The target was an acyl carrier protein from Myxococcota: MTKEEIFEKIQSVLVDSFELDPSCVVPTAHLMDDLDLDSIDAIDLAVAIERETSLDISEEELRSLRIVQDAVDLIERRLAEA

The starting binder was an antibody Fv, numbered sequentially along each chain, with H: marking heavy-chain residues, L: light-chain residues and no prefix the target's: VH: QVQLVQSGAEVKKPGASVKVSCKASGYTSASRRTTWVRQAPGQGLEWMGWISPVYRKINYAQRLQGRVTMTTDTSTSTAYMELRSLRSDDTAVYYCARGPEWIPDDDEEDSGPWGQGTLVTVSS VL: DIQMTQSPSSLSASVGDRVTITCRASQSIRYRLNWYQQKPGKAPKLLISAASILLSGVPSRFSGSGSGTDFTLTISSLQPDDFATYYCQQLRSGRHTFGQGTKLEIK

The predicted pose of the binder on its target:
């Protein structure tokens, strides 16, 4: 998958499952401070990523995410290792 | 254990400004939001806004836009809230609270503590 | 802003009663809701986060439920220490509004 395809999947998850405004879900958006997500949302995001990609995101990997682009980069890296 | 200690009570005249401080002791994570909430006598809690020091993001209540300024000093672990052009209906107890982390540590609470409150009285 | 409406505004109940307080959001907030207890002269105390997660040190007689727009705080067996005002707060939008509060008086 390309980075753009990965971003589109993550955006779709955030909009559809987290009910976020599509215009707010941009690569530089801060997960907590721009998207107002919390620790429960972080867990739900990891579950949604597993459903979409079959990747098992560790707590340490999840803790490292700050902006949307971080999640794109993590998924790209993990898919390349498979 | 984190404690938030706020500055002391103040009496102000209409048209003045007030600046309330909120200092964290015991725990000094600079990444957490500080939220400000006020409560007029006999009334409910009113969310005023929050400030995130890491990304310098700020969000104010719509009612307070243009009158409120929130700042932080990470070197002293202190947050500030300034309210200008005071009116009698700004008489309230002002609280600060620390926000949650993205993934909290196993040994820490999911939400931060509240300060003890600062009474601001606006009277002529 | 998302408006939060609590019901009832006040109630009186006896020790041992089951008490239910509701909170309704003007639009979906998923599970982004906190419940607070406030006693006179004190700062609010967080009881429940994410609609249903009981904070450490909070008695198990407190529970929260709901998602979307309708949320409930329940005290299964009211104790004298539970005399307080209870608030919900939504955390879905960037402006984290409170409900107007519910004053619980013990008979």

All structures and binding effects described here were inferred by computation, and none was observed experimentally.

In the first step, modeling suggested that H:p.Val54Glu + H:p.Pro100Lys left binding about the same. H:Val54 had no steady partner, whereas H:Glu54 formed a salt bridge with the target's Arg66. H:Lys100 only grazed Met32, as the proline had. The added charge pair brought no clear benefit in this combination, and the starting design remained the current lead.

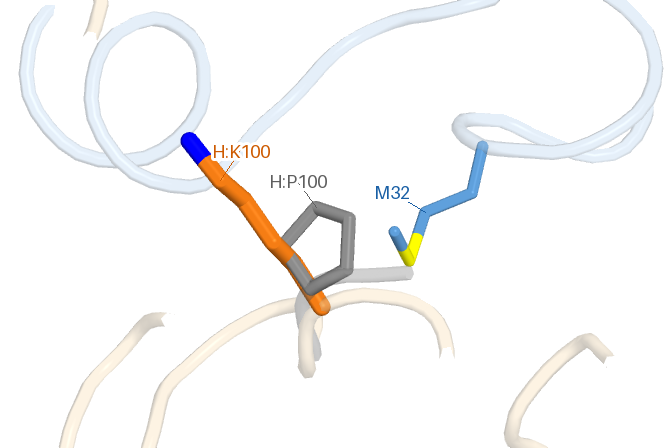
H:p.Pro100Lys is shown with the old side chain in gray, the new one in orange and the target's Met32 in blue. Here and below, any dashes link polar atoms that lie close in one sampled model; the text follows the consensus of the predictions, so the two can differ.

In this binder, H:p.Ile103Val + L:p.Arg32Lys boosted predicted binding, and both mutations were carried forward. The smaller H:Val103 kept the packing against Glu59, Leu62 and Arg63. L:Lys32, still positive, kept the salt bridges to Asp38 and Asp41 and the hydrogen bond to the Asp36 backbone.

The differences lay elsewhere. H:Tyr55 gained packing against Arg66, the L:Gly94 backbone bonded to Asp36, L:Tyr31 moved a hydrogen bond from Asp44 to Asp38, and H:Arg33 lost its bridge to Asp36. The smaller side chains may have let their neighbors settle better.

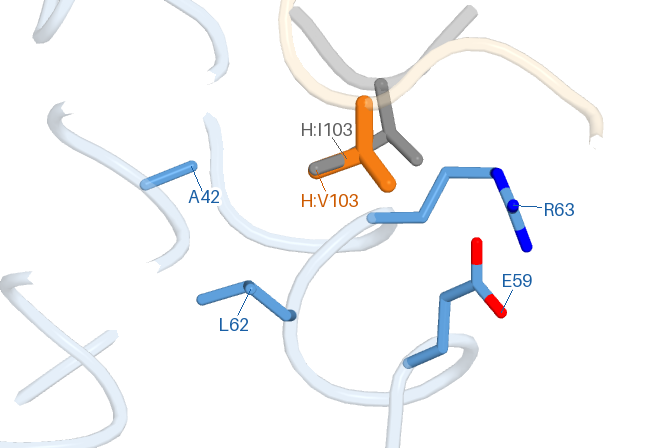
H:p.Ile103Val appears beside the target's Ala42, Glu59, Leu62 and Arg63.

Next came H:p.Trp50Phe + H:p.Ser52Gly + L:p.Gly94Arg, and the binder was predicted to bind less readily than the current lead. H:Trp50 had rested against Asp33 while H:Ser52 hydrogen-bonded to it, but their smaller replacements scarcely reached it. L:Arg94 lost the glycine's backbone bond to Asp36, and H:Tyr55 and H:Lys57 lost packing too. A looser hold around Asp33 probably contributed.

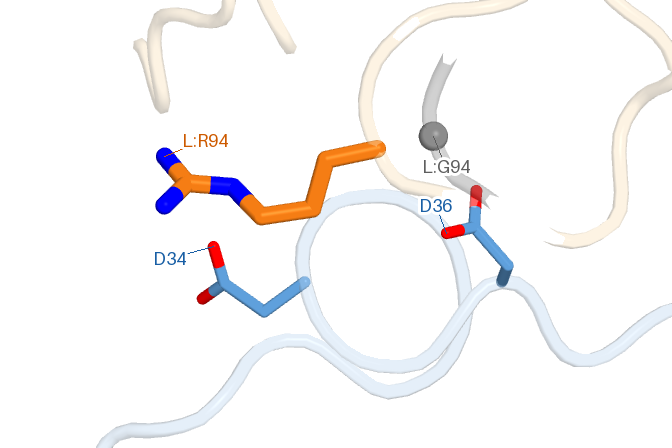
L:p.Gly94Arg is drawn with the target's Asp34 and Asp36.

Modeling suggested that H:p.Trp102Ile + L:p.Tyr31Phe greatly loosened binding. H:Trp102 had nestled among residues including Leu31, Met32, Leu37 and Ala42 and hydrogen-bonded to the Leu62 backbone, while L:Tyr31 had bonded to Asp38 and Asp41. The variant could not be placed reliably on the target. Isoleucine lacks tryptophan's broad ring and its NH donor, and phenylalanine lacks tyrosine's hydroxyl, so either loss could have mattered.

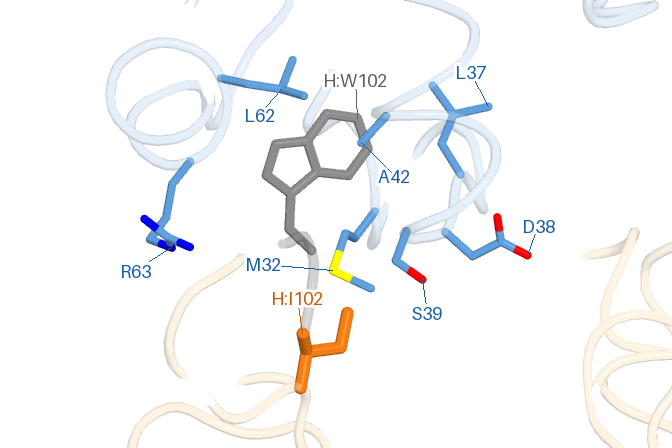
H:p.Trp102Ile is laid onto the earlier design's pose, among target residues including Met32, Leu37, Ala42 and Leu62.

In the following step, H:p.Asp106Arg + L:p.Arg92Tyr + L:p.Gly94Asn sharply reduced predicted binding. H:Asp106 had sat near the like-charged Glu59, yet arginine found no lasting partner there. L:Tyr92 lost the arginine's salt bridge, packing and hydrogen bond with Glu19, and L:Asn94 brushed Glu19 instead of bonding to Asp36. The whole binder also sat differently, which made the mutations hard to judge separately.

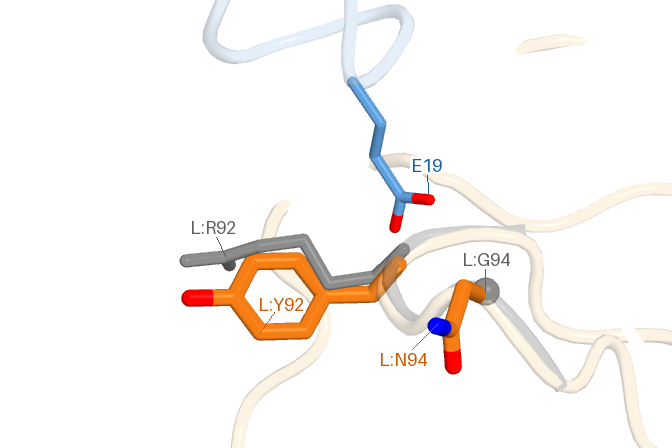
L:p.Arg92Tyr + L:p.Gly94Asn is shown near the target's Glu19, with the old binder laid onto the new pose.

With H:p.Tyr55Phe + H:p.Pro100Ile, the binder was expected to bind far less readily. H:Tyr55 had leaned on His30 and Arg66, and H:Pro100 had only skimmed Met32. No trustworthy complex emerged for the variant, and those modest earlier contacts did not explain so large a drop.

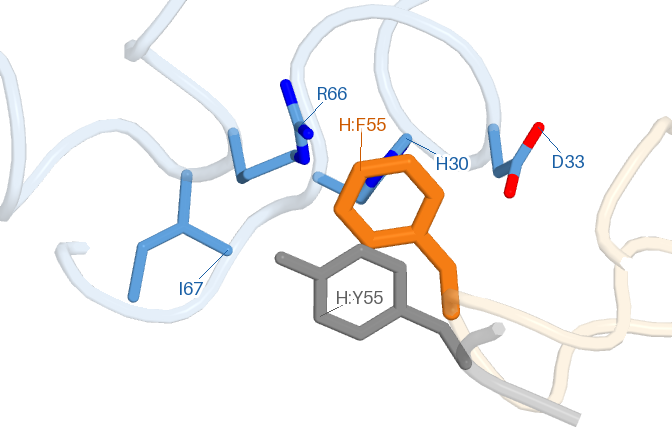
H:p.Tyr55Phe is overlaid on the earlier design's pose, with the target's His30, Asp33, Arg66 and Ile67.

The calculations suggested that L:p.Lys32Arg + L:p.His96Tyr loosened binding severely. L:Lys32 had bridged Asp38 and Asp41, and L:His96 had hydrogen-bonded to Asp36, but the variant's placement was too uncertain to assign new contacts. Because L:Arg32 had made the same bridges in the starting design, suspicion fell mainly on the tyrosine, which may have been too bulky beside Asp36.

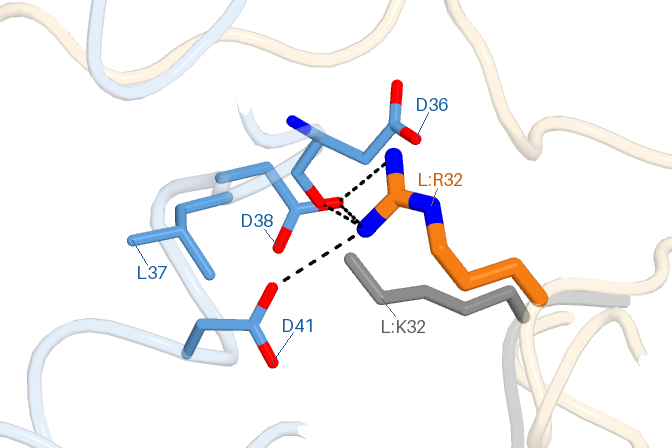
L:p.Lys32Arg appears with the target's Asp36, Leu37, Asp38 and Asp41.

In the same lead, H:p.Ser52Tyr + H:p.Asp106Asn + L:p.Arg92Lys greatly reduced predicted binding. Asparagine removed the negative charge near Glu59, but the model gave no dependable binding arrangement. A large ring may not have fitted where H:Ser52 bonded to Asp33, or lysine may have failed to reproduce the hold of L:Arg92 on Glu19.

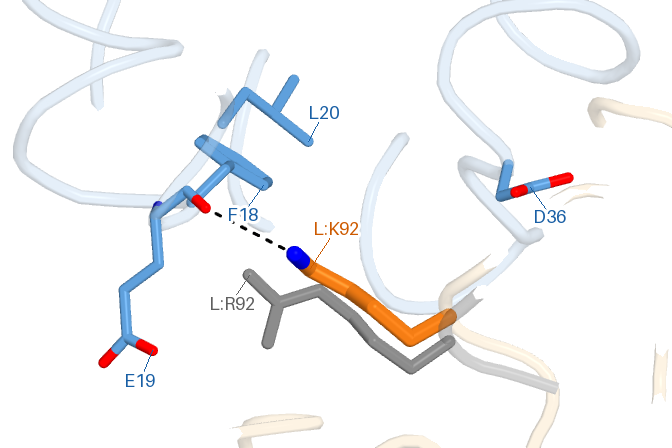
L:p.Arg92Lys is drawn beside the target's Phe18, Glu19, Leu20 and Asp36.

Then came H:p.Glu101Gln + L:p.Arg30Tyr + L:p.Tyr31Arg; the binder was predicted to bind more readily and became the current lead. In effect, a positive charge moved one position along the light chain. L:Arg30 had bridged to Asp41, and now L:Arg31 paired with both Asp41 and Asp44, replacing the old tyrosine's hydrogen bonds and its packing against Ile40. L:Tyr30 kept the contact with Phe18 and Glu19 and added a hydrogen bond to the Ser17 backbone.

H:Gln101 made a backbone-to-backbone hydrogen bond with Ser39, which the glutamate had hardly touched. H:Arg33 regained Asp36, H:Pro100 settled against Asp38, and L:Arg92 bonded to the Phe18 backbone. A better-placed arginine and one less negative charge plausibly suited this acidic surface, though their shares could not be separated.

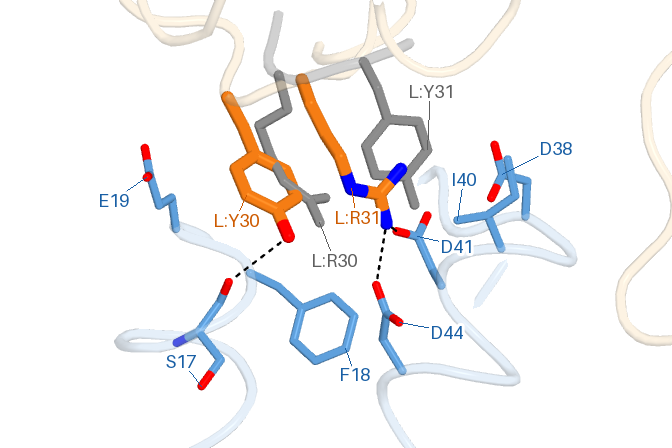
L:p.Arg30Tyr + L:p.Tyr31Arg is shown with target residues including Ser17, Phe18, Glu19, Asp41 and Asp44.

Against this new lead, modeling suggested that H:p.Arg33Ile + L:p.Arg92Phe made binding much looser. H:Arg33 had paired with Asp33 and Asp36 and bonded to the Met32 backbone, while L:Arg92 had bonded to the Phe18 backbone and lain against Leu20. Neither hydrophobic replacement could supply such polar bonds, which may be why no convincing complex was found.

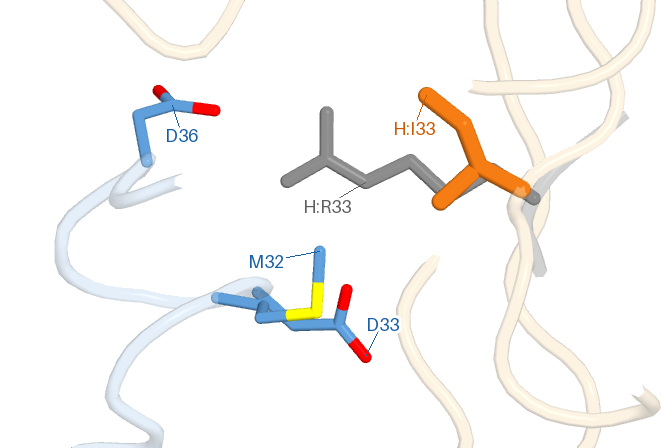
H:p.Arg33Ile is laid onto the earlier design's pose beside the target's Met32, Asp33 and Asp36.

In the next step, H:p.Asp105Asn + L:p.Tyr30Gly + L:p.Arg92Lys cut predicted binding steeply. Neutral H:Asn105 lost the salt bridge to Arg63, and L:Gly30 gave up the ring's packing against Phe18 and Glu19 along with the bond to Ser17. L:Lys92 bonded to the Phe18 and Glu19 backbones but no longer rested on Leu20. Several contacts went at once, so no single mutation could be blamed.

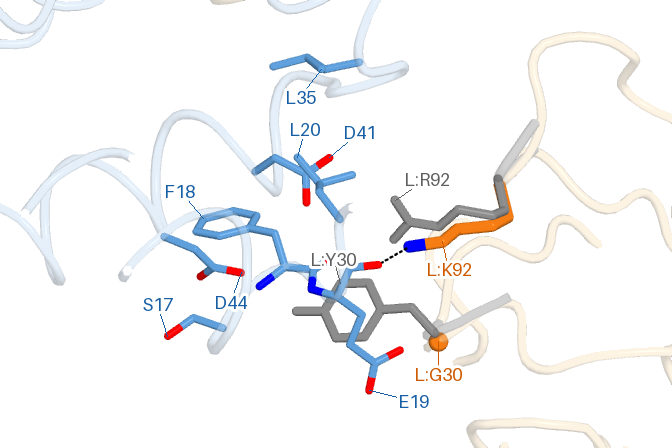
L:p.Tyr30Gly + L:p.Arg92Lys appears with target residues including Ser17, Phe18, Glu19 and Leu20.

Carrying H:p.Val103Thr + L:p.Ser93Arg, the binder was expected to bind less readily. Threonine resembles valine in shape but is more polar, and it lost the packing against Glu59, Leu62 and Arg63. L:Arg93, like the serine, made only glancing contacts. H:Pro100 also slipped off Asp38, while H:Asp110 came close to that same acidic residue. Lost packing and charge repulsion may both have played a part.

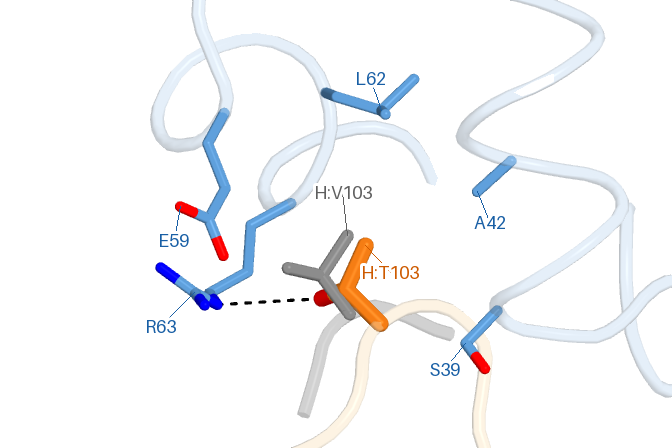
H:p.Val103Thr is drawn among the target's Ser39, Ala42, Glu59, Leu62 and Arg63.

The modeled complex suggested that H:p.Val54Glu + H:p.Tyr55Thr tightened binding, and this variant became the current lead. Where valine had made no steady contact, H:Glu54 bridged to Arg66 and both packed against and hydrogen-bonded to His30. H:Thr55 kept the tyrosine's contact with His30 and added packing and a hydrogen bond with Asp33. The gain came even though H:Asp105 lost its bridge to Arg63.

The same glutamate had brought no clear gain in the first step. The smaller threonine may have given it room to reach His30, although the rest of the binder also differed.

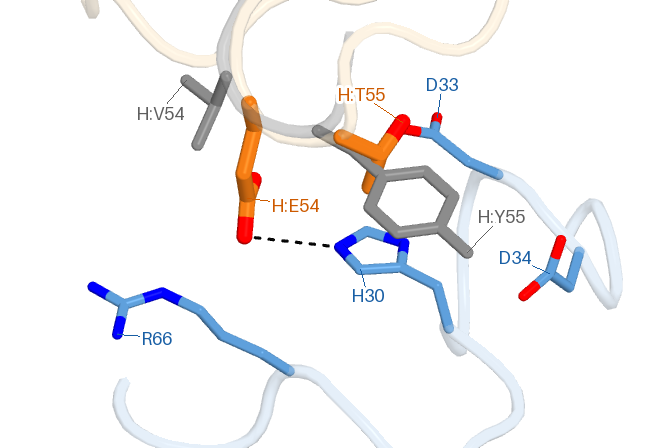
H:p.Val54Glu + H:p.Tyr55Thr is shown with the target's His30, Asp33, Asp34 and Arg66.

In this binder, H:p.Arg33Pro + H:p.Val103Ala + L:p.Gly94Thr strongly reduced predicted binding. Proline erased the arginine's bridges to Asp33 and Asp36 and its bond to Met32. The shorter H:Ala103 still met Arg63 but lost Glu59 and Leu62, and L:Thr94 only brushed Asp36, as glycine had in the current lead. The contacts pointed toward the heavy-chain mutations without proving either responsible.

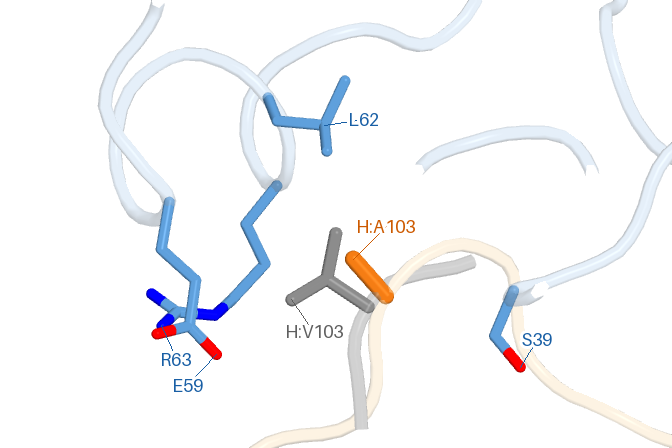
H:p.Val103Ala appears beside the target's Ser39, Glu59, Leu62 and Arg63.

After H:p.Pro100Ser + L:p.Ser28Gly, the binder was predicted to bind much as before, so the current lead stayed. H:Ser100 traded the proline's packing against Met32 and Asp38 for light touches, and L:Gly28 lost a faint contact with Glu19. Neither original side chain seemed essential.

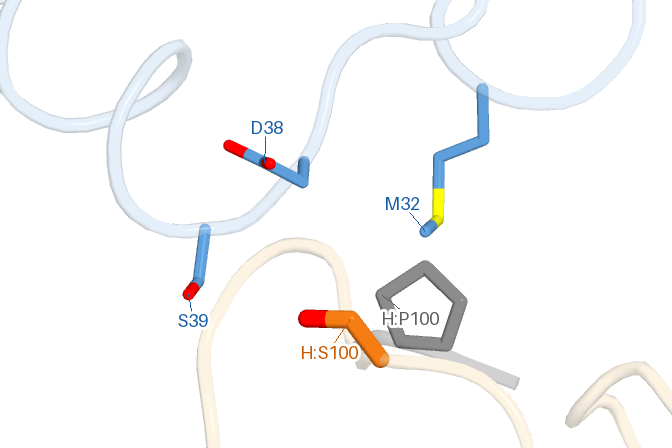
H:p.Pro100Ser is drawn with the target's Met32, Asp38 and Ser39.

The modeled complex suggested that L:p.Arg31His + L:p.Gly94Arg loosened binding. Histidine, shorter and mostly uncharged, barely reached Asp41 and Asp44, where arginine had formed salt bridges. L:Arg94 gained no firm contact with Asp36, and H:Lys57 shifted its packing from Asp33 to Asp34 and lost a hydrogen bond. The missing bridges offered the simplest explanation.

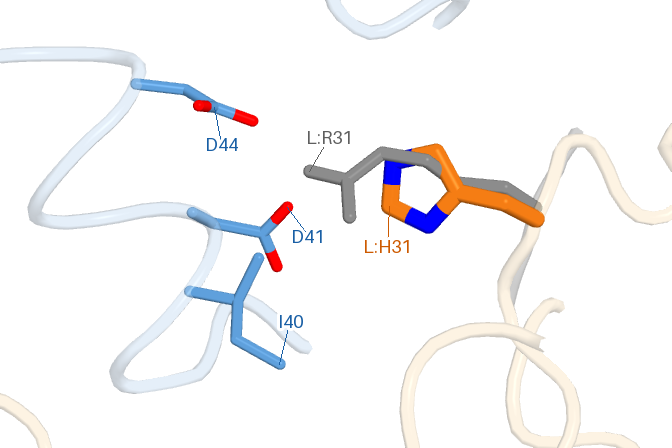
L:p.Arg31His is shown beside the target's Ile40, Asp41 and Asp44.

The best design overall came from the thirteenth step and was predicted to bind far better than the start, with a confidently modeled interface. It carried H:p.Val54Glu + H:p.Tyr55Thr + H:p.Glu101Gln + H:p.Ile103Val + L:p.Arg30Tyr + L:p.Tyr31Arg + L:p.Arg32Lys.

Its sequence was: VH: QVQLVQSGAEVKKPGASVKVSCKASGYTSASRRTTWVRQAPGQGLEWMGWISPETRKINYAQRLQGRVTMTTDTSTSTAYMELRSLRSDDTAVYYCARGPQWVPDDDEEDSGPWGQGTLVTVSS VL: DIQMTQSPSSLSASVGDRVTITCRASQSIYRKLNWYQQKPGKAPKLLISAASILLSGVPSRFSGSGSGTDFTLTISSLQPDDFATYYCQQLRSGRHTFGQGTKLEIK

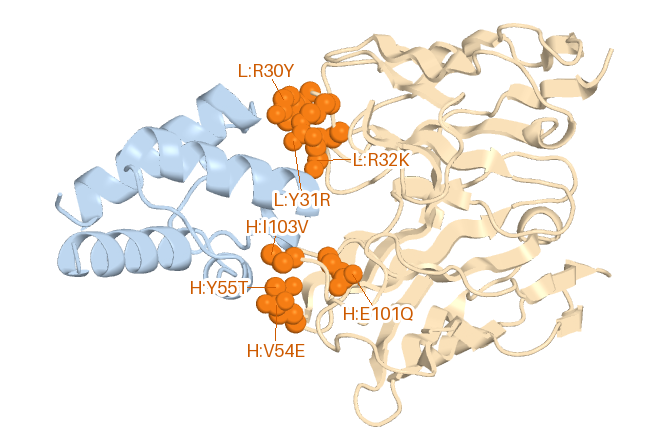
The whole final complex is shown with the target in pale blue, the binder in pale orange and the side chains that differ from the start as orange spheres.

So what did this target want? The predictions favored positive side chains placed directly against its aspartates: H:Arg33 at Asp33 and Asp36, H:Lys57 at Asp34, L:Lys32 at Asp38 and Asp41, and L:Arg31 at Asp41 and Asp44. They favored a large aromatic, H:Trp102, in the hydrophobic patch around Met32, Leu37 and Leu62, with the compact, nonpolar H:Val103 beside it. Around these, they favored small hydroxyl side chains at H:Ser52 and H:Thr55 for Asp33, an acid at H:Glu54 for His30 and Arg66, a hydrogen bond from L:His96 to Asp36, and L:Tyr30 and L:Arg92 near Phe18.

The predictions went against removing the charge of H:Arg33 or L:Arg31, shrinking H:Trp102, and making H:Val103 smaller or polar. Arginines added without a firm partner brought no evident benefit, and every variant that replaced L:Arg92 or L:Gly94 fared worse. Because mutations always came in groups, each of these preferences remained an inference, but together they favored keeping the hydrophobic center intact and giving each added charge a partner within reach.